Designing a minibinder against a GNAT family acetyltransferase from Alcanivoracaceae

Our target is a GNAT family acetyltransferase from Alcanivoracaceae.

Target sequence: MTASFVIESFSRAQHDRSAFDCGVPVLNHYIQRQVSSDIRRNLARCTVAVRAERPTQLAGYYTLSAHSVEADLLPESLSQSPYPSVPAVLIGRLAVCQSCQGQALGVQLVVSALRKSLRLHEELGIQLVVVDPLGEEVVAFYERFGFQEFSGGRLLLSLKTVKRALAE

Starting binder: MKKKKKTANERLEEYFDPLKDKKKKKKHARLFLKQFLKDFDKQVKETGGDRFDTEEVEKLMDKALEIFMKEYEKELKKQ

Structure prediction before any mutation:
């Protein structure tokens, strides 16, 4: 049987985060202990994946936050703003439970984040998606989607690039 | 004879991740993103939301990877 996942907004009333384990303690701690405060304070929004047959059990998550990037930090090919900062969306965290790894869920979560960023782009004037990866292996994962390094290990992807990919 | 088939991730690690030409790497990443994003978007709309089967997503990844590999080999022959 193939696993089925549902991607939806985090709900404290529905989702059980206590046993979530992606193998990275800081990411486990975040979803278990910190994410509700960030949501309440409007610092982040959290999207989760659950198995369809176990809708309370988290399989993965990511967060999105409003962000801005100093124009001076951007590659010249992207630095066309007359303003000192460029509006962005931050994928602050992205994690997949160990038992669900190897099933392309990480790819699905990134695509979900990009689609949501495109919807926001239609309403808020956002140019970039930014990630802060927690290691070199994670950098390689994001580079497969066209993210590129721009400052201090941070990665970006232009939403113009994402829109162009969908139009072709 | 049935041999273990490399996953899409394993093939990306073998062929994509070691690419040193940044311009070509960026180009091929965009081709992969284009194909996968289009196919994934279609599948999500057909299910009425954000529900998906892992096997279906892996098929989409394999399809996008085959397109990438075909274009990559085409580029090598032009050199």
């Amino acid at each position: 049987m193939t696993a089925s996942f549902v991607i939806e907004s985090f709900s404290r009333a529905q989702h059980d985060r206590s046993a979530f384990d992606c193998g990275v303690p800081v990411l486990n701690h975040y979803i278990q202990r910190q994410v509700s405060s960030d949501i309440r304070r409007n610092l982040a929004r959290c999207t989760v994946a659950v198995r369809a047959e176990r809708p309370t059990q988290l399989a993965g998550y990511y967060t999105l936050s409003a962000h801005s990037v100093e124009a001076d930090l951007l590659p010249e090919s992207l630095s066309q703003s007359p303003y000192p900062s460029v509006p962005a969306v931050l994928i602050g965290r992205l994690a997949v439970c160990q038992s669900c790894q190897g099933q392309a869920l990480g790819v699905q979560l990134v695509v979900s984040a990009l689609r949501k960023s495109l919807r926001l782009h239609e309403e808020l004037g956002i140019q970039l998606v930014v990630v802060d990866p927690l290691g070199e292996e994670v950098v390689a994962f994001y580079e497969r989607f066209g993210f590129q390094e721009f400052s201090g290990g941070r990665l970006l992807l232009s939403l113009k690039t994402v829109k162009r990919a969908l139009a072709e | 004879m049935k041999k273990k088939k490399k996953t899409a991730n394993e093939r990306l690690e073998e062929y994509f991740d070691p690419l040193k030409d940044k311009k070509k790497k960026k180009k091929h990443a965009r081709l992969f993103l284009k194909q996968f994003l289009k196919d994934f978007d279609k599948q999500v709309k057909e299910t009425g939301g954000d529900r998906f089967d892992t096997e279906e997503v892996e098929k989409l990844m394999d399809k996008a990877l085959e397109i990438f590999m075909k274009e990559y080999e085409k580029e090598l022959k032009k050199q």

Every structure and binding effect here is predicted by computer, with nothing measured in the laboratory.

Round 1. The starting binder is our reference, the best design so far. We try E13D in its first helix, where E13 forms a salt bridge with target R144. Predicted affinity decreases, and the complex has no reliable model. Aspartate keeps the charge but may be too short to reach the arginine.

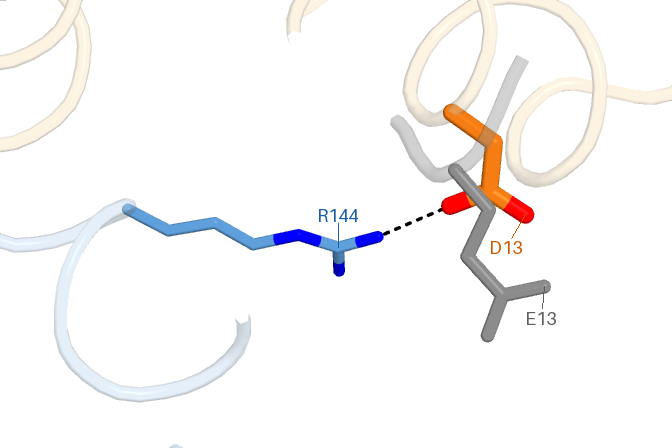
E13D beside R144, with the old side chain gray, the new one orange and target residues blue. Throughout, dashed lines are the polar contacts of just the one model drawn; the text counts only contacts that most of the models share.

Round 2. Next is F40Y, in the binder's second helix, where the phenylalanine rests against target Q108 and V111. Computed binding goes up, and this becomes the reference. The tyrosine keeps V111 and now meets target S112 and R115, although the binder's E13 loses its salt bridge. A ring with a polar tip probably suits this partly polar stretch of helix.

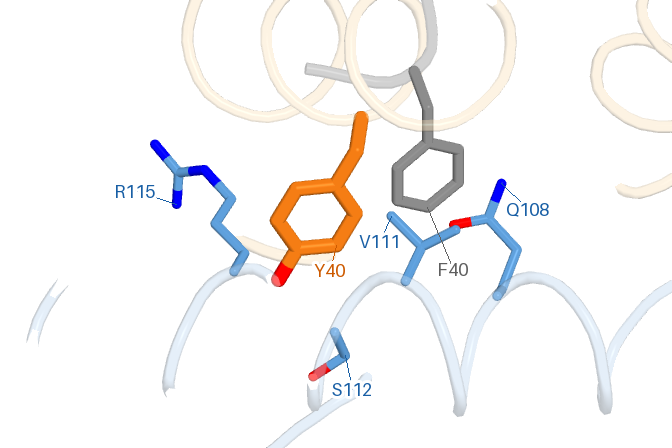
F40Y with target Q108, V111, S112 and R115.

Round 3. One turn back, the binder's L37 lies against target L166, and we try L37N. Predicted binding is much weaker, with no trustworthy placement of the binder. Asparagine likely brings an unsatisfied amide into a hydrophobic contact.

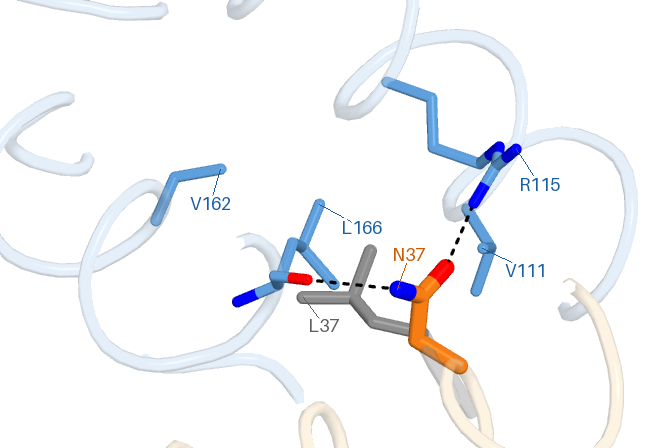
L37N with target V111, R115, V162 and L166.

Round 4. In the binder's first helix, F16 leans on target R144. What does F16S do? It comes out far behind in the prediction, leaving the binding arrangement uncertain. Arginine offers a long, flat surface that serine is presumably too small to cover.

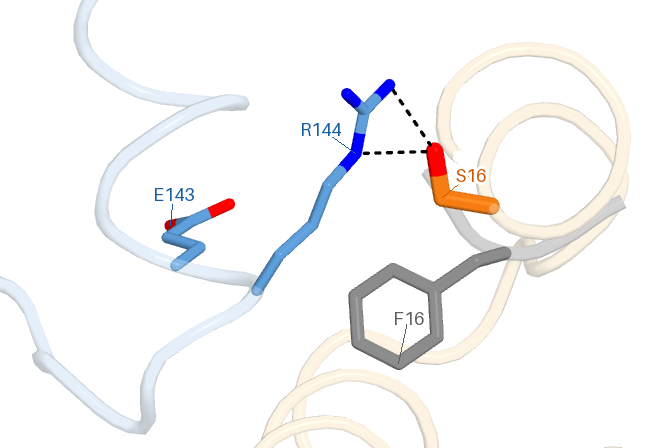
F16S near target E143 and R144.

Round 5. T54H sits at the start of the binder's third helix. The threonine hydrogen-bonds to the backbone of target A3 and nestles against A3, F5 and Q103. Computed binding goes down. Histidine keeps the backbone pairing with A3 and bonds to the Q103 backbone, but loses the side-chain bond to A3 and the F5 contact. Threonine's compact shape and hydroxyl seem the better fit.

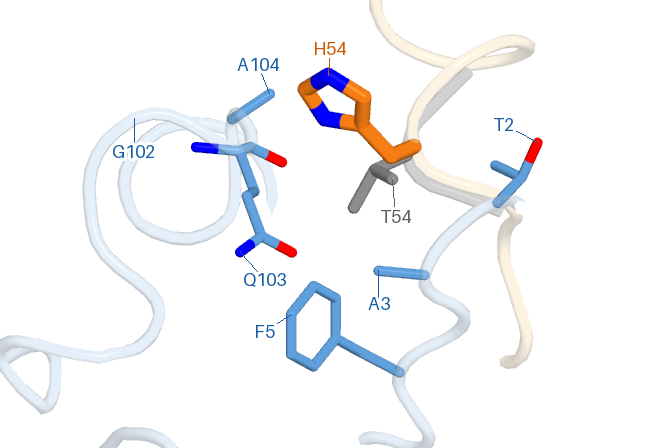
T54H among target A3, F5, Q103 and their neighbors.

Round 6. Now consider Q43T, at a position in the binder's second helix that makes no consistent contact with the target. The change is expected to hurt. Threonine finds no lasting partner either, so direct contacts do not explain this. Its branched side chain may be less comfortable in a helix.

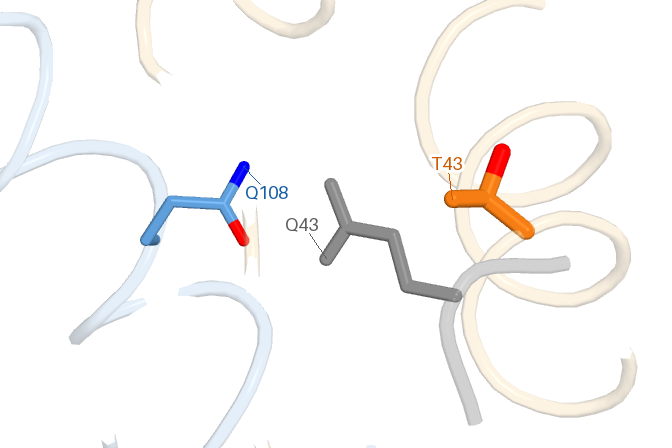
Q43T with target Q108.

Round 7. We return to the binder's ring against target R144 with F16L. Predicted affinity decreases sharply, and the model cannot place the binder with confidence. Taken with serine, this suggests that being hydrophobic is not enough, and that the ring's size and flat face matter.

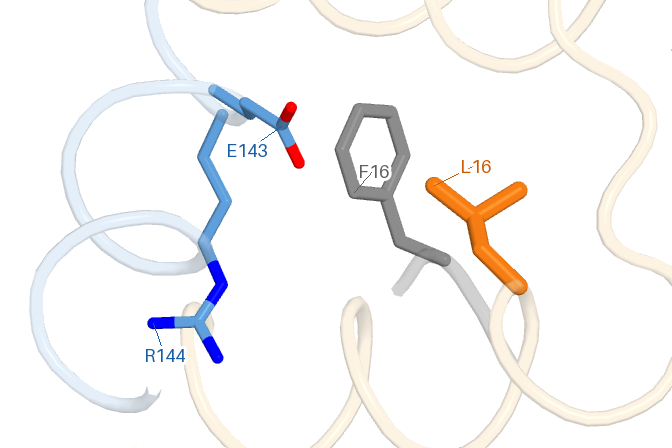
F16L near target E143 and R144.

Round 8. In the binder's second helix, L33 touches target V162 and A165, and the change is L33Y. Computed binding goes down steeply, and no dependable complex emerges. This hydrophobic spot probably cannot accommodate a larger, rigid ring with a hydroxyl.

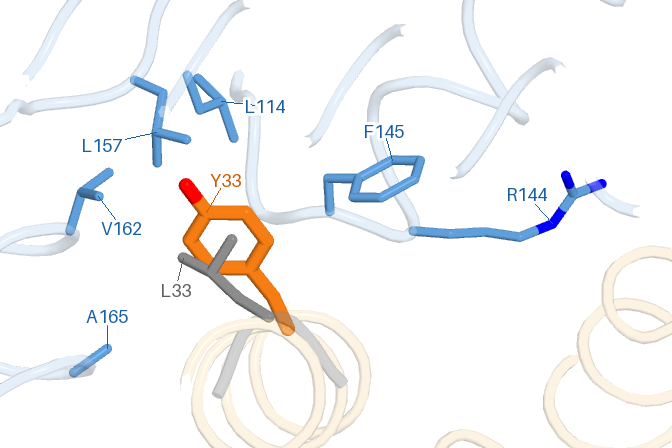
L33Y among target L114, F145, V162, A165 and their neighbors.

Round 9. Farther along that helix, V44D replaces a valine that rests on target R115. The design comes out behind in the prediction, with its position on the target unresolved. Although an acid could pair with arginine, the binder's D41 already does so in the starting design. Another may repel D41 while giving up nonpolar contact.

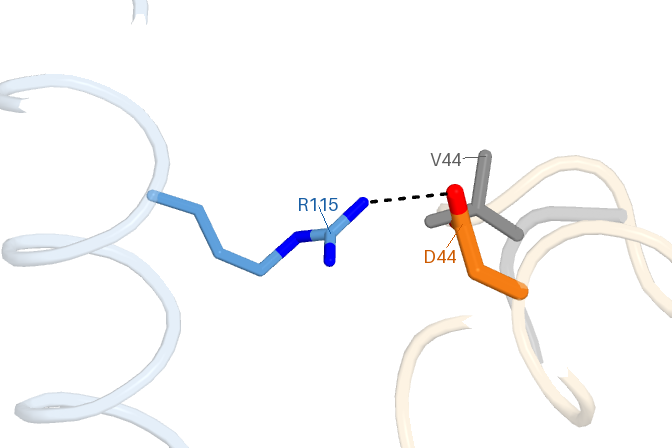
V44D beside target R115.

Round 10. The binder's loop residue D50 lies against target I7, and their backbones share a hydrogen bond. With D50E, predicted binding is stronger, so we adopt this as the reference. Glutamate preserves those interactions and adds a hydrogen bond to target S112. The extra carbon likely supplies the reach.

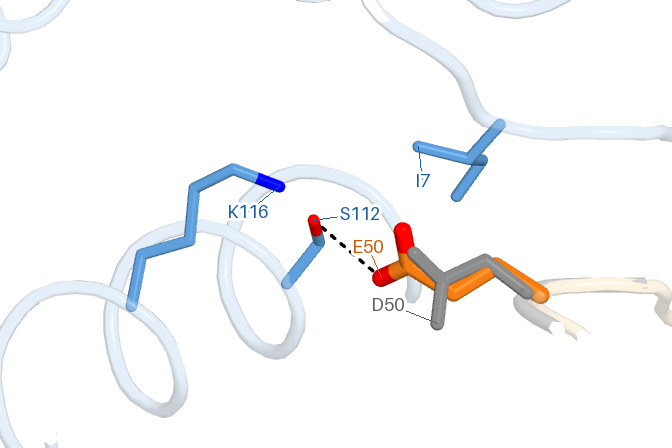
D50E with target I7, S112 and K116.

Round 11. A29G removes a methyl group from the binder's second helix, where the alanine only grazes target E143 through G146. Computed binding is essentially unchanged, and we keep the reference. Glycine brushes the same residues while other contacts reshuffle, so the methyl seems to contribute little.

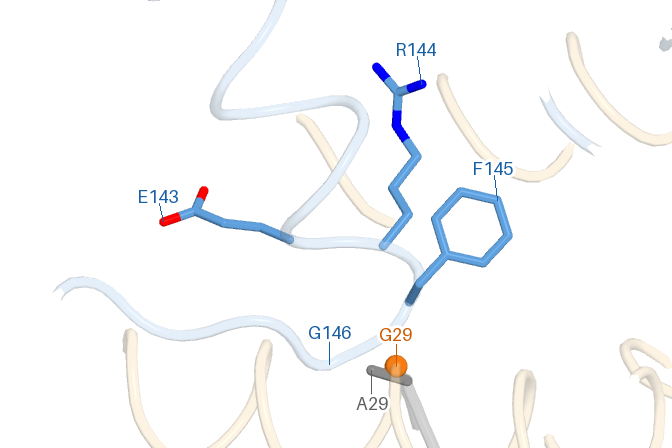
A29G opposite target E143, R144, F145 and G146.

Round 12. In the binder's third helix, E55 touches and hydrogen-bonds to target T2. We try E55D. Predicted affinity holds about level, and the reference stays. Aspartate still touches T2, with a hydrogen bond now involving backbone. Side-chain length probably matters little beside this end of the target chain.

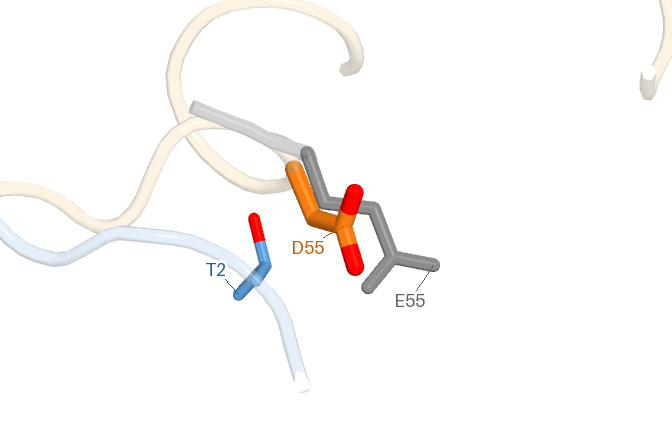
E55D beside target T2.

Round 13. Back at the binder's A29, in light contact with target E143 through G146, we try A29T. Predicted binding is far weaker. Threonine presses on target R144, F145 and G146, so closer contact need not be favorable. Since glycine is tolerated, the likely problem is a branched side chain crowding a tight gap.

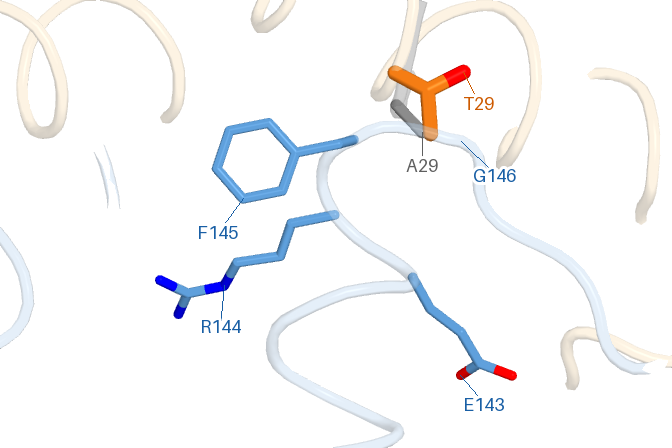
A29T opposite target E143, R144, F145 and G146.

Round 14. T54Q revisits the binder threonine that hydrogen-bonds to the target's A3 backbone and, in this reference, touches F5 and A104. Predicted affinity decreases. Glutamine retains the backbone pairing and lies against target Q103, but gives up the other interactions. As with histidine, the side-chain bond to A3 disappears, which suggests the hydroxyl is valuable.

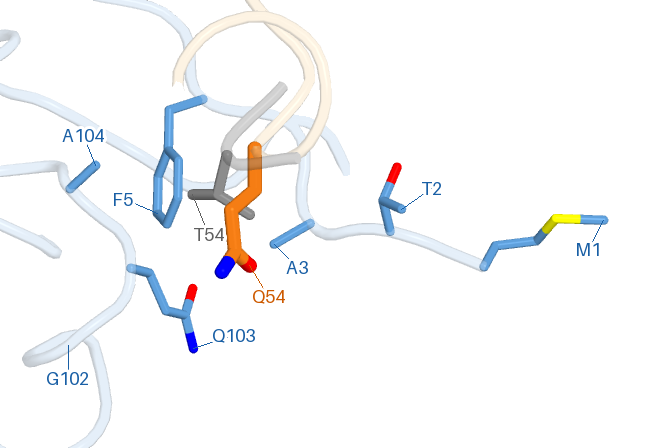
T54Q among target A3, F5, Q103, A104 and their neighbors.

Round 15. Next door, in the binder's short strand, D53 touches target T2 and hydrogen-bonds to S4. The change is D53S. It is expected to help, and we carry it into the reference. Serine only skims target A3 and S4, so local contacts offer no explanation. Farther away, the binder's R30 gains hydrogen bonds to target G146 and Q148 while some other contacts vanish, so the binder may be settling differently.

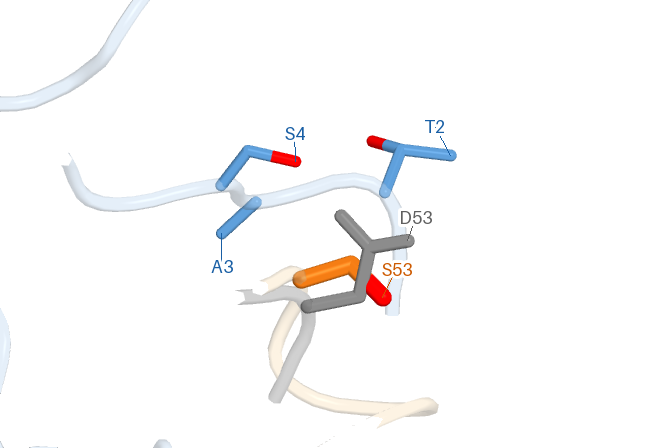
D53S with target T2, A3 and S4.

Round 16. In the binder's first helix, L12 rests against target R144, and we try L12Y. This comes out ahead in the prediction and takes over as the reference. Tyrosine still lies against R144 and also hydrogen-bonds to its backbone. Combining a broad ring with a well-placed hydroxyl is the probable advantage.

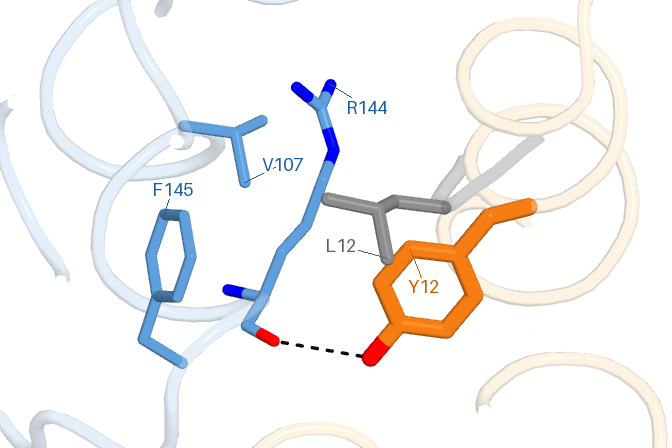
L12Y with target V107, R144 and F145.

Round 17. R51E reverses a charge in the binder's strand, where the arginine lies against target V6. Computed binding goes down, and we keep arginine. Glutamate also touches V6, so the local contacts leave the cause unclear. It may cover the valine less well, or add unwelcome negative charge beside the binder's E50.

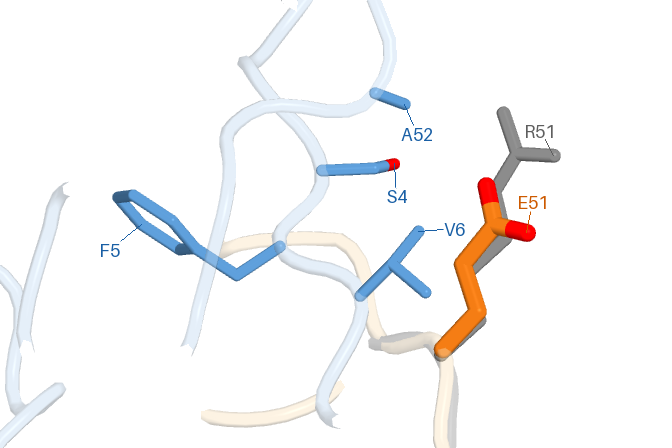
R51E with target S4, F5, V6 and A52.

The best design overall is the reference from round 16, carrying L12Y, F40Y, D50E and D53S. Its predicted binding is much stronger than the starting binder's, and its interface is modelled with confidence.

Final binder: MKKKKKTANERYEEYFDPLKDKKKKKKHARLFLKQFLKDYDKQVKETGGERFSTEEVEKLMDKALEIFMKEYEKELKKQ

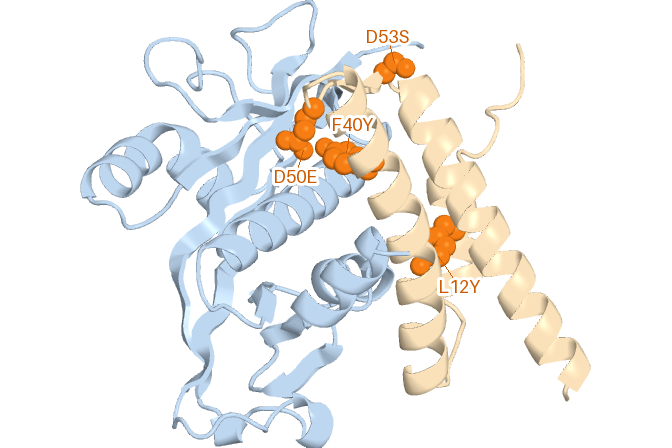
The final complex, with the target pale blue, the binder pale orange and side chains that differ from the start as orange spheres.

So what does this target want? Around its R144, the predictions favor aromatic rings and acids on the binder: tyrosine at 12, phenylalanine at 16, and E13 and D17 for salt bridges. Avoid shortening E13 or shrinking F16. Facing target F145, binder position 29 should stay as small as alanine or glycine.

Along the binder's second helix, the predictions favor leucines at 33 and 37 against target L114, F145 and L166, and tyrosine at 40 against V111, S112 and R115. Binder F36 and D41, which are never varied, add hydrophobic contact and a salt bridge to target R115. Avoid a bulky ring at binder position 33, a polar amide at 37, threonine at 43 and aspartate at 44.

At the target's N-terminal segment, binder residues 50, 52 and 54 pair backbone to backbone with I7, F5 and A3. Here the predictions favor a binder with glutamate at 50 to reach target S112, arginine over glutamate at 51, serine over aspartate at 53, and threonine over longer side chains at 54, while either acid serves at 55.